Engineer: The target is a lipocalin-like domain-containing protein from Chitinophagaceae, possibly just one domain of it: MKTASRLLALLCLCALFSCRAEPVDYNDNTAAYLTMGQWKVRECVGDGVPAADLTAYSLQFTNDGHFTARRNGQVLEGNWDLRRHPDGQSLQLRLDDSNNELAPVSNTWSLRYSDPNELKLERSGAALHLGRP

The starting design is a minibinder of 71 residues: SLIYALLEIVKTDPELGYDVLKYLVDRGDDEDLEIVMEFIEKIQKEQPSYNYIRYKGRAKRILEKRRKARQ

A model of the two together, with the target as the first chain:
């Protein structure tokens, strides 16, 4: 009864897929927006955000998971990781050296909104808004 | 080897796949990274909503760094 065993295996596989939420968002536009061109910090507010004017920074993200933050001649480097979860997306930002005024940015952010011109990120006690230059 | 068993997890649990691929890229030797890069090329066509391309780019950068350090 090898045919019956194969049908049982297929039914078990189908049952496993049935436990997942049906709609998967096939549109991964946020990664495309993020890596196209440059971004400006429009607003960074919350607990632990330093007095320094973070709106002077510009960010550039590349498809290898690297990003740079620039202010005048200063260049800070780090890594980014955008992940999809059942309840939304997260953007992890981690500076290579966090002994600087951008340390509060080095965290995991919930993606609240994205389009080609705007990214709105939140975490407990803080918000980070990015726009175009 | 163990790498292929871990890569099967990416196919069956794409959300856990982020952690699997990151682990392999951060800890793998040169052969592991080449295998991961090839796997990402294939899986990205099958699961486009779970974008892993940055781990391929990261692996490529690590391999280049290792090559330069040996010169």

Where do they meet?

Analyst: Mainly along the target's strand from Trp80 to His85, and around its loop residue Asp64. On the binder's helix 2, Glu15 hydrogen-bonds to target His85, Asp19 forms a salt bridge with Arg83, and Tyr18 lies against Arg83 and Arg84. Binder loop residues Ser49 and Tyr50 also meet Arg84. On helix 4, Arg54 and Tyr55 engage target Asp81, and Arg61 pairs with Asp64. All the structures and outcomes here are computed rather than measured.

Engineer: Taking that design as the parent, what does Thr12Tyr/Tyr55Phe do?

Analyst: It is predicted to bind far more weakly, with no reliable pose. Thr12, on helix 1, has no steady target contact, while Tyr55 hydrogen-bonds to target Asp81. Phenylalanine keeps the ring but lacks the hydroxyl, a plausible cause, though the new bulk at 12 could also matter.

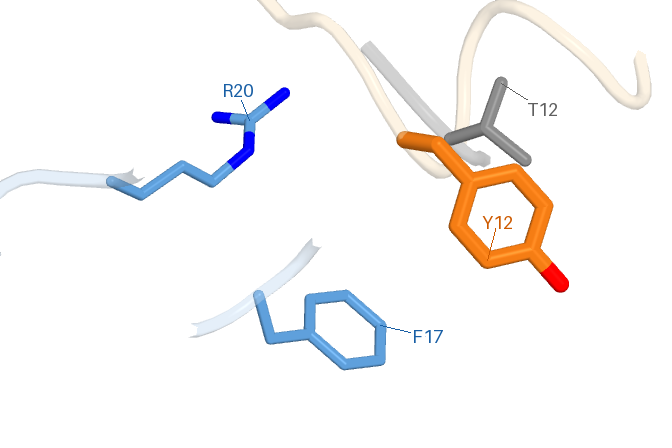
Thr12Tyr on the parent's pose near target Phe17 and Arg20, with the old side chain gray, the new one orange and target residues blue. The close-ups each come from a single predicted structure, whose polar contacts are dashed; the description keeps to bonds found in a majority of the models.

Engineer: What about Asp19Gly/Tyr55Ala?

Analyst: That is computed to be strongly unfavorable, and its placement is uncertain. Glycine cannot make Asp19's salt bridge to target Arg83 and tends to loosen a helix. Alanine offers target Asp81 neither Tyr55's ring nor its hydroxyl. Either loss could be responsible.

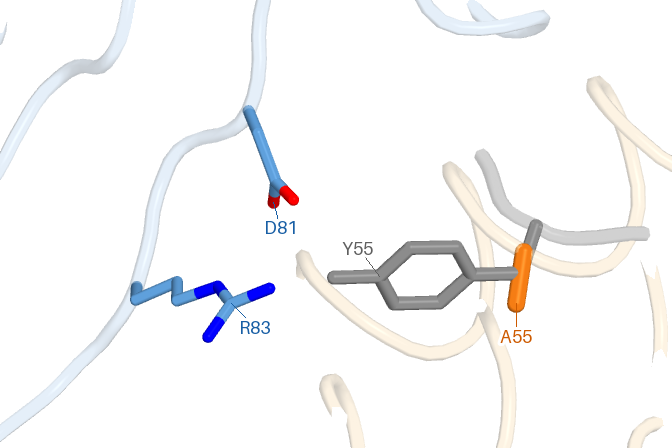
Tyr55Ala on the parent's pose, beside target Asp81 and Arg83.

Engineer: And Tyr18Lys/Lys22Val, both on helix 2?

Analyst: The pair is predicted to diminish binding. Lys18 still rests against target Arg83 but lacks tyrosine's packing and backbone hydrogen bond at Arg84. Position 22 only grazes the target either way. The binder shifts, gaining a salt bridge from its Asp26 to target Arg94 but losing the Glu15 and Ser49 contacts. Lysine probably suits these arginines less than an uncharged ring does.

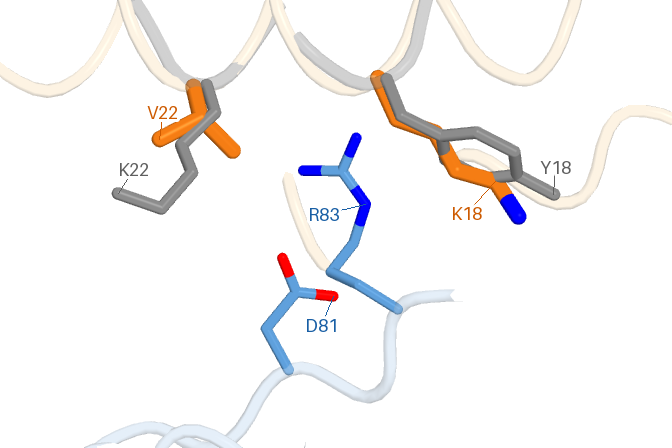
Tyr18Lys/Lys22Val near target Asp81 and Arg83, with the parent laid onto the new pose.

Engineer: How does Asp19Gly/Arg61Pro fare?

Analyst: Predicted binding is much weaker, and no trustworthy pose emerges. The side chains that form salt bridges with target Arg83 and Asp64 both go. Proline also lacks the backbone NH a helix needs, so helix 4 itself may suffer.

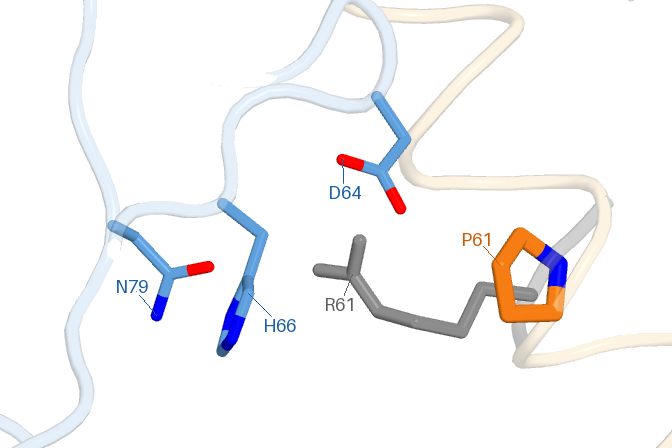
Arg61Pro on the parent's pose, with target Asp64, His66 and Asn79.

Engineer: Suppose the mutations are Glu15Asp/Tyr55Arg.

Analyst: That variant is predicted to bind more weakly. The shorter Asp15 leaves target His85 and lies against target Pro23. Arg55 forms a salt bridge with target Asp81, but puts positive charge beside Arg83. In the shifted pose, binder Tyr18 and Ser49 lose their bonds to target Arg84. With opposite charges so close on this strand, attracting one can mean repelling the other.

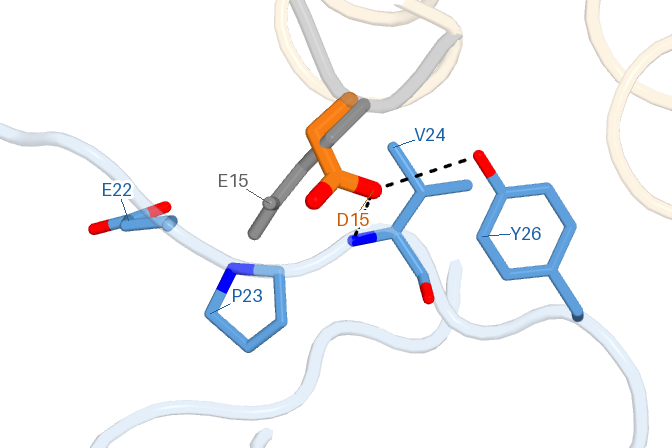
Glu15Asp near target Glu22, Pro23, Val24 and Tyr26, with the parent laid onto the new pose.

Engineer: What happens with Arg54Tyr/Gly57Arg on helix 4?

Analyst: It is predicted to diminish binding sharply, leaving the pose unresolved. Arg54 lies along target Trp80, Asp81 and Leu82, and tyrosine cannot reproduce its salt bridge to Asp81. Gly57 just brushes target Asp64, so a long side chain there might also crowd the loop.

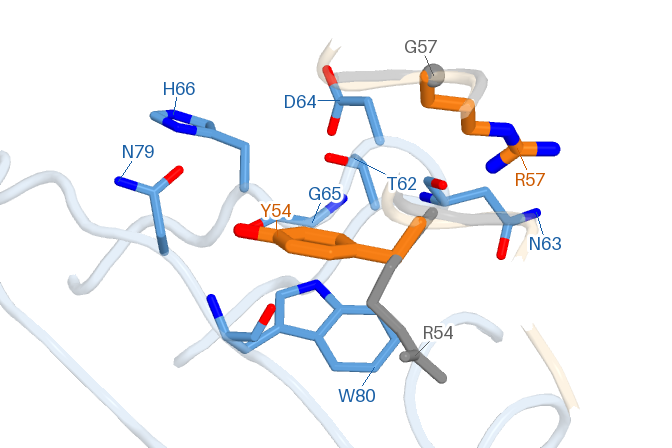
Arg54Tyr/Gly57Arg on the parent's pose, near target Asn63, Asp64, Gly65 and Trp80.

Engineer: And Thr12Asp/Arg54His?

Analyst: This one is predicted to bind more tightly, and it becomes the parent. His54 packs against target Trp80 and hydrogen-bonds to Asp81, giving up the salt bridge and the Leu82 contacts. Binder Tyr55 gains a hydrogen bond to target Arg83. Asp12, like threonine, has no steady target contact. Histidine seems to preserve the essentials at 54, but neither mutation can be credited alone.

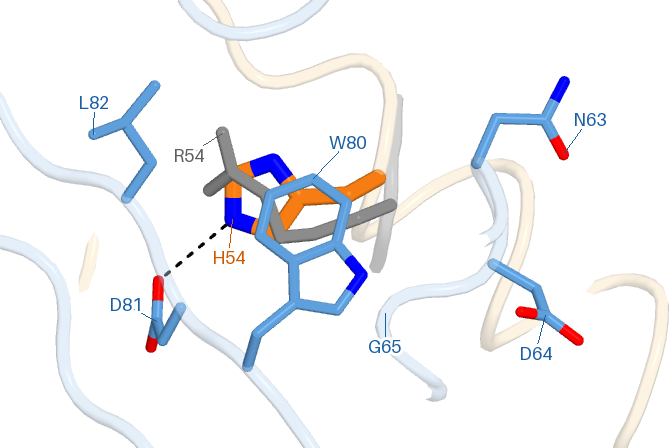
Arg54His with target Gly65, Trp80, Asp81 and Leu82.

Engineer: From that parent, what does His54Arg/Arg58Glu do?

Analyst: It is predicted to boost binding, so it is carried forward as the parent, with Asp12 retained. Arg54 regains the salt bridge to target Asp81, now packing against Gly65 as well as Trp80 and bonding to Trp80's backbone. Binder Tyr55 stops packing against Asp81 but keeps its hydrogen bonds. Position 58 is peripheral, and glutamate only skims target Asp64. Replacing a nearby positive charge might help Arg54 settle, though that is an inference.

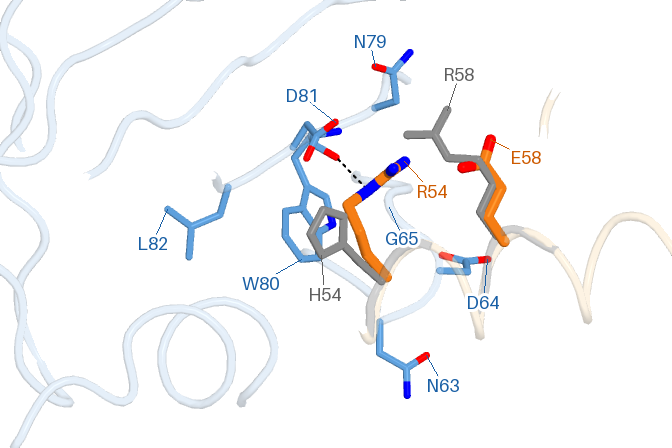
His54Arg/Arg58Glu with target Asp64, Gly65, Asn79, Trp80 and Asp81.

Engineer: What about Arg54Ser/Arg61His?

Analyst: Those mutations are computed to be highly unfavorable, with no dependable pose. The parent's arginines pair with target Asp81 and Asp64. Serine is probably too short to span the same distance, and histidine is shorter than arginine and mostly neutral.

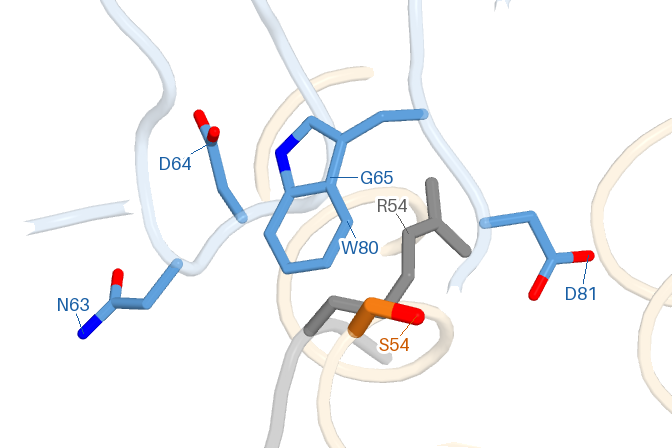
Arg54Ser with target Asp64, Gly65, Trp80 and Asp81.

Engineer: How about Arg54Tyr/Glu58Leu?

Analyst: The variant is predicted to bind much more weakly and cannot be placed reliably. Glu58 has little target contact to lose, so suspicion falls on tyrosine replacing Arg54's packing and charge pairing at target Trp80 and Asp81. Its larger ring may not fit where histidine's does, although Tyr54 never appears as a lone mutation.

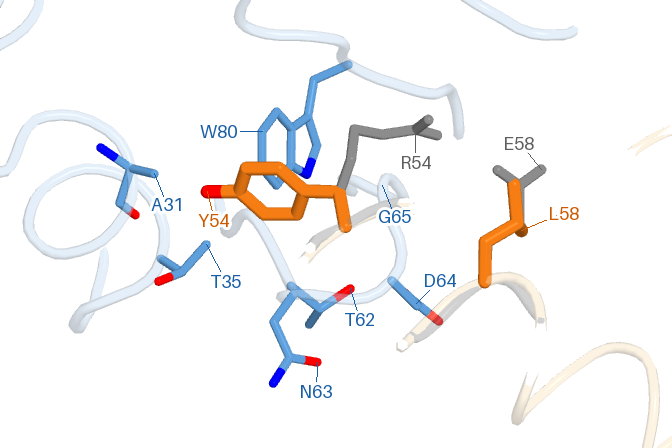
Arg54Tyr/Glu58Leu on the parent's pose, near target Ala31, Asp64, Gly65 and Trp80.

Engineer: And Glu15Pro/Glu58Arg?

Analyst: A large drop in binding is predicted. Pro15 loses glutamate's hydrogen bond and packing with target His85, and may disturb helix 2. Arg58 makes only glancing contact. The pose moves, and binder Arg54 trades its bond to target Trp80's backbone for one to Leu82's, as in the starting design, which also has Arg58.

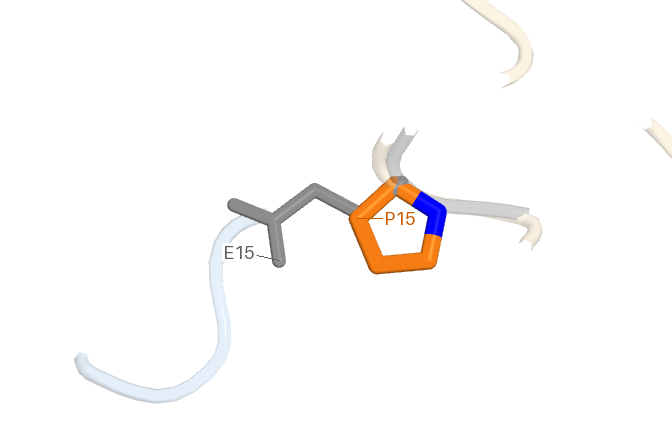
Glu15Pro, with the parent laid onto the new pose and no target residue near enough to draw.

Engineer: What comes of Tyr18Met/Arg61Gln?

Analyst: It is predicted to diminish binding greatly, and the pose is in doubt. Methionine is hydrophobic but lacks the ring and hydroxyl that Tyr18 presents to target Arg83 and Arg84. Glutamine can hydrogen-bond, but cannot replace Arg61's salt bridge to target Asp64.

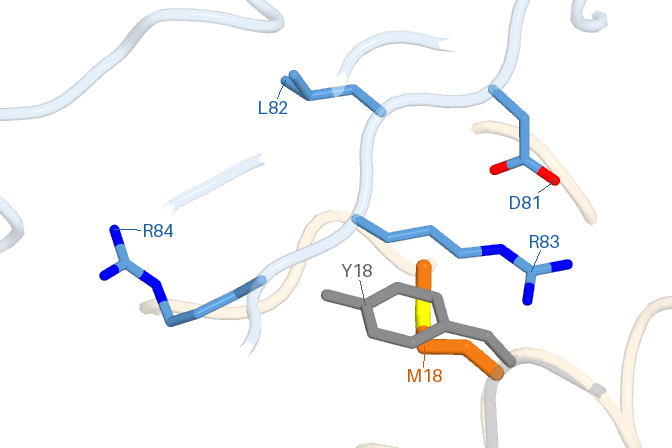
Tyr18Met on the parent's pose, beside target Asp81, Leu82, Arg83 and Arg84.

Engineer: And Arg54Ala/Glu58Tyr?

Analyst: That is computed to be very unfavorable, without a credible pose. Alanine removes nearly all of the side chain that meets target Gly65, Trp80 and Asp81. A tyrosine one helical turn away, at the edge of the interface, apparently cannot compensate.

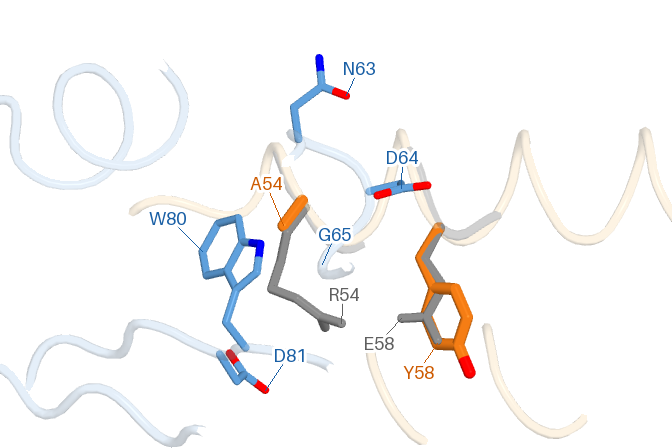
Arg54Ala/Glu58Tyr on the parent's pose, near target Asp64, Gly65, Trp80 and Asp81.

Engineer: How does Tyr55Asn/Arg61Thr compare?

Analyst: It is predicted to bind far more weakly, with no settled placement. The parent's Tyr55 hydrogen-bonds to both target Asp81 and Arg83, and Arg61 reaches Asp64. The replacements are polar but short, which suggests that reach matters as well as hydrogen-bonding ability.

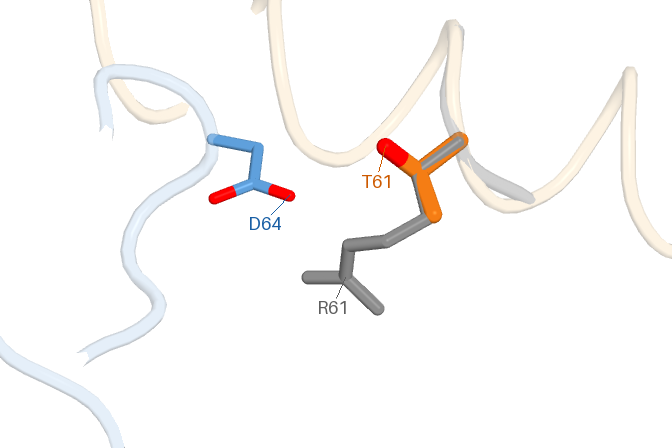
Arg61Thr on the parent's pose, opposite target Asp64.

Engineer: What about Lys22Arg/Ile53Leu?

Analyst: The pair is predicted to diminish binding substantially. Where Lys22 only grazes target Arg83, Arg22 forms a salt bridge with Asp81. Leu53 loses isoleucine's faint contact with target Asn63. As the pose shifts, binder Ser49 and Tyr50 leave target Arg84 for Pro86, and Arg54 comes off Gly65. The new salt bridge seems not to repay those losses.

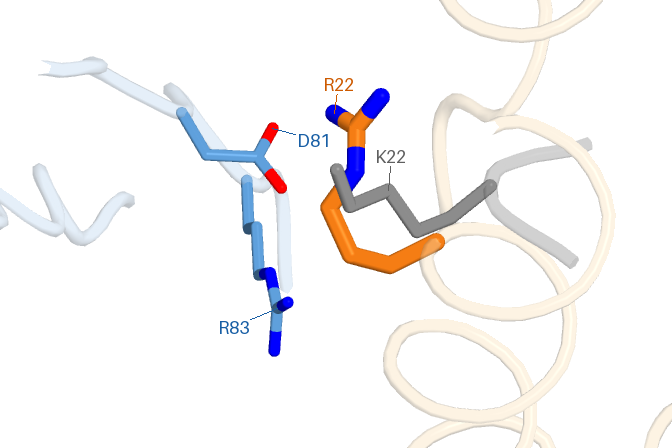
Lys22Arg with target Asp81 and Arg83.

Engineer: And Asp12Tyr/Arg61Glu?

Analyst: Much weaker binding is predicted, and no convincing pose is found. Glutamate at 61 would face target Asp64 with the same charge, turning attraction into repulsion. Asp12 has no steady target contact, but both variants carrying Tyr12 fare badly, so that mutation may contribute.

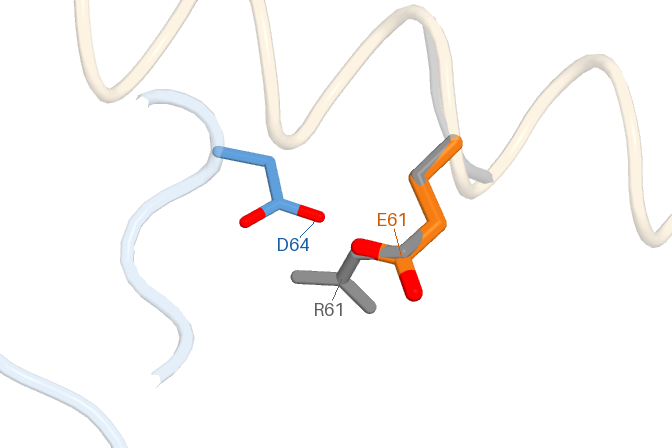
Arg61Glu on the parent's pose, opposite target Asp64.

Engineer: What does Gly57Arg/Glu58Gly do?

Analyst: It is computed to be markedly unfavorable. Both positions lose their slight contact with the target's Asp64 loop. The binder moves, Ser49 and Tyr50 again slide from target Arg84 to Pro86, and Arg54 leaves Gly65. Bulk at 57 may prevent a close approach, or Gly58 may loosen helix 4; the contacts do not settle which.

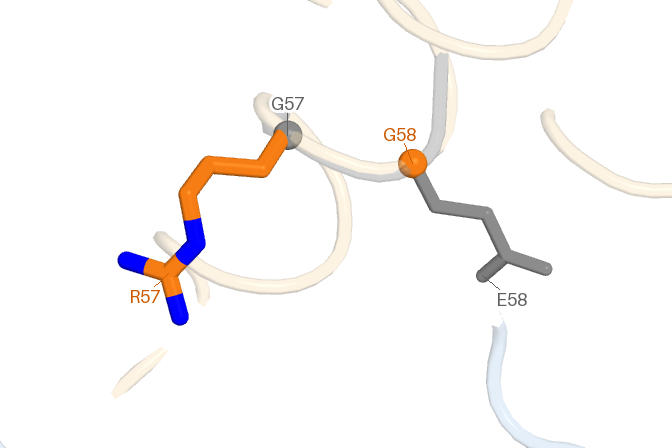
Gly57Arg/Glu58Gly, with the parent laid onto the new pose and no target residue close enough to draw.

Engineer: And Tyr18Lys/Asn51His?

Analyst: That variant is predicted to bind far more weakly, with its pose undetermined. Lysine again puts positive charge where tyrosine lies against target Arg83 and Arg84. Loop residue Asn51 only lightly contacts target Ala31 and Leu82, so histidine's share is unclear.

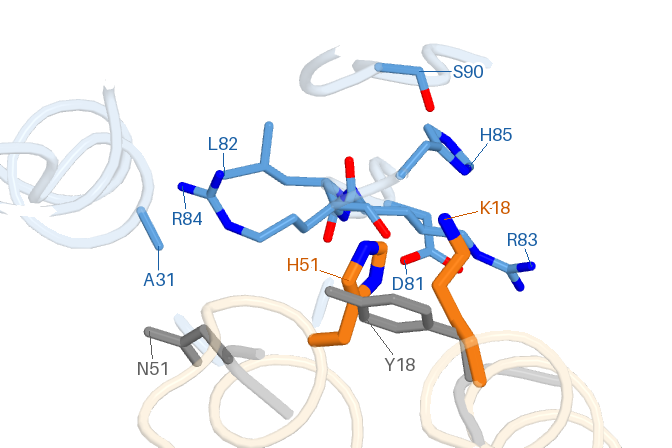
Tyr18Lys/Asn51His on the parent's pose, near target Ala31, Leu82, Arg83, Arg84 and His85.

Engineer: Which design comes out best overall?

Analyst: The parent produced by His54Arg/Arg58Glu: SLIYALLEIVKDDPELGYDVLKYLVDRGDDEDLEIVMEFIEKIQKEQPSYNYIRYKGEAKRILEKRRKARQ

It is predicted to bind far more tightly than the start, with a confidently modelled interface. Because position 54 returns to arginine, the net change is only Thr12Asp/Arg58Glu. Neither residue makes substantial target contact, so direct contacts do not explain the gain. They may act through overall charge or through how the neighboring side chains sit.

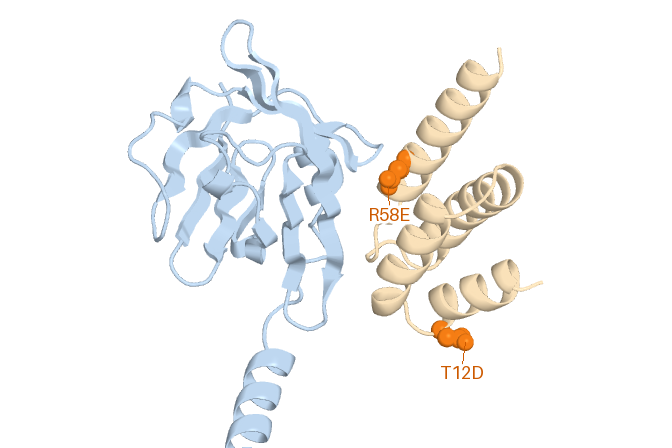
The final complex, with the target pale blue, the binder pale orange and the side chains that differ from the start as orange spheres.

Engineer: So what does this target want from a binder?

Analyst: The predictions favor a charge pattern that complements its own, with the caveat that every variant combines mutations. On the binder, that means Arg54 against target Trp80 and Asp81, with histidine a workable alternative, and Arg61 against Asp64. It also means Asp19 opposite target Arg83 and Glu15 reaching His85. Tyrosines suit 18 and 55, where an uncharged ring and hydroxyl can work among the charges of Asp81, Arg83 and Arg84. Ser49 and Tyr50 are best kept on target Arg84, and the acidic pair at 12 and 58 is favored.

The predictions argue against short side chains at 54, 55 and 61, tyrosine at 54, an acid at 61, and positive charge at 18 or 55. They also disfavor bulk at 57, proline or new glycines in the contacting helices, and extra salt bridges that come with a displaced binder.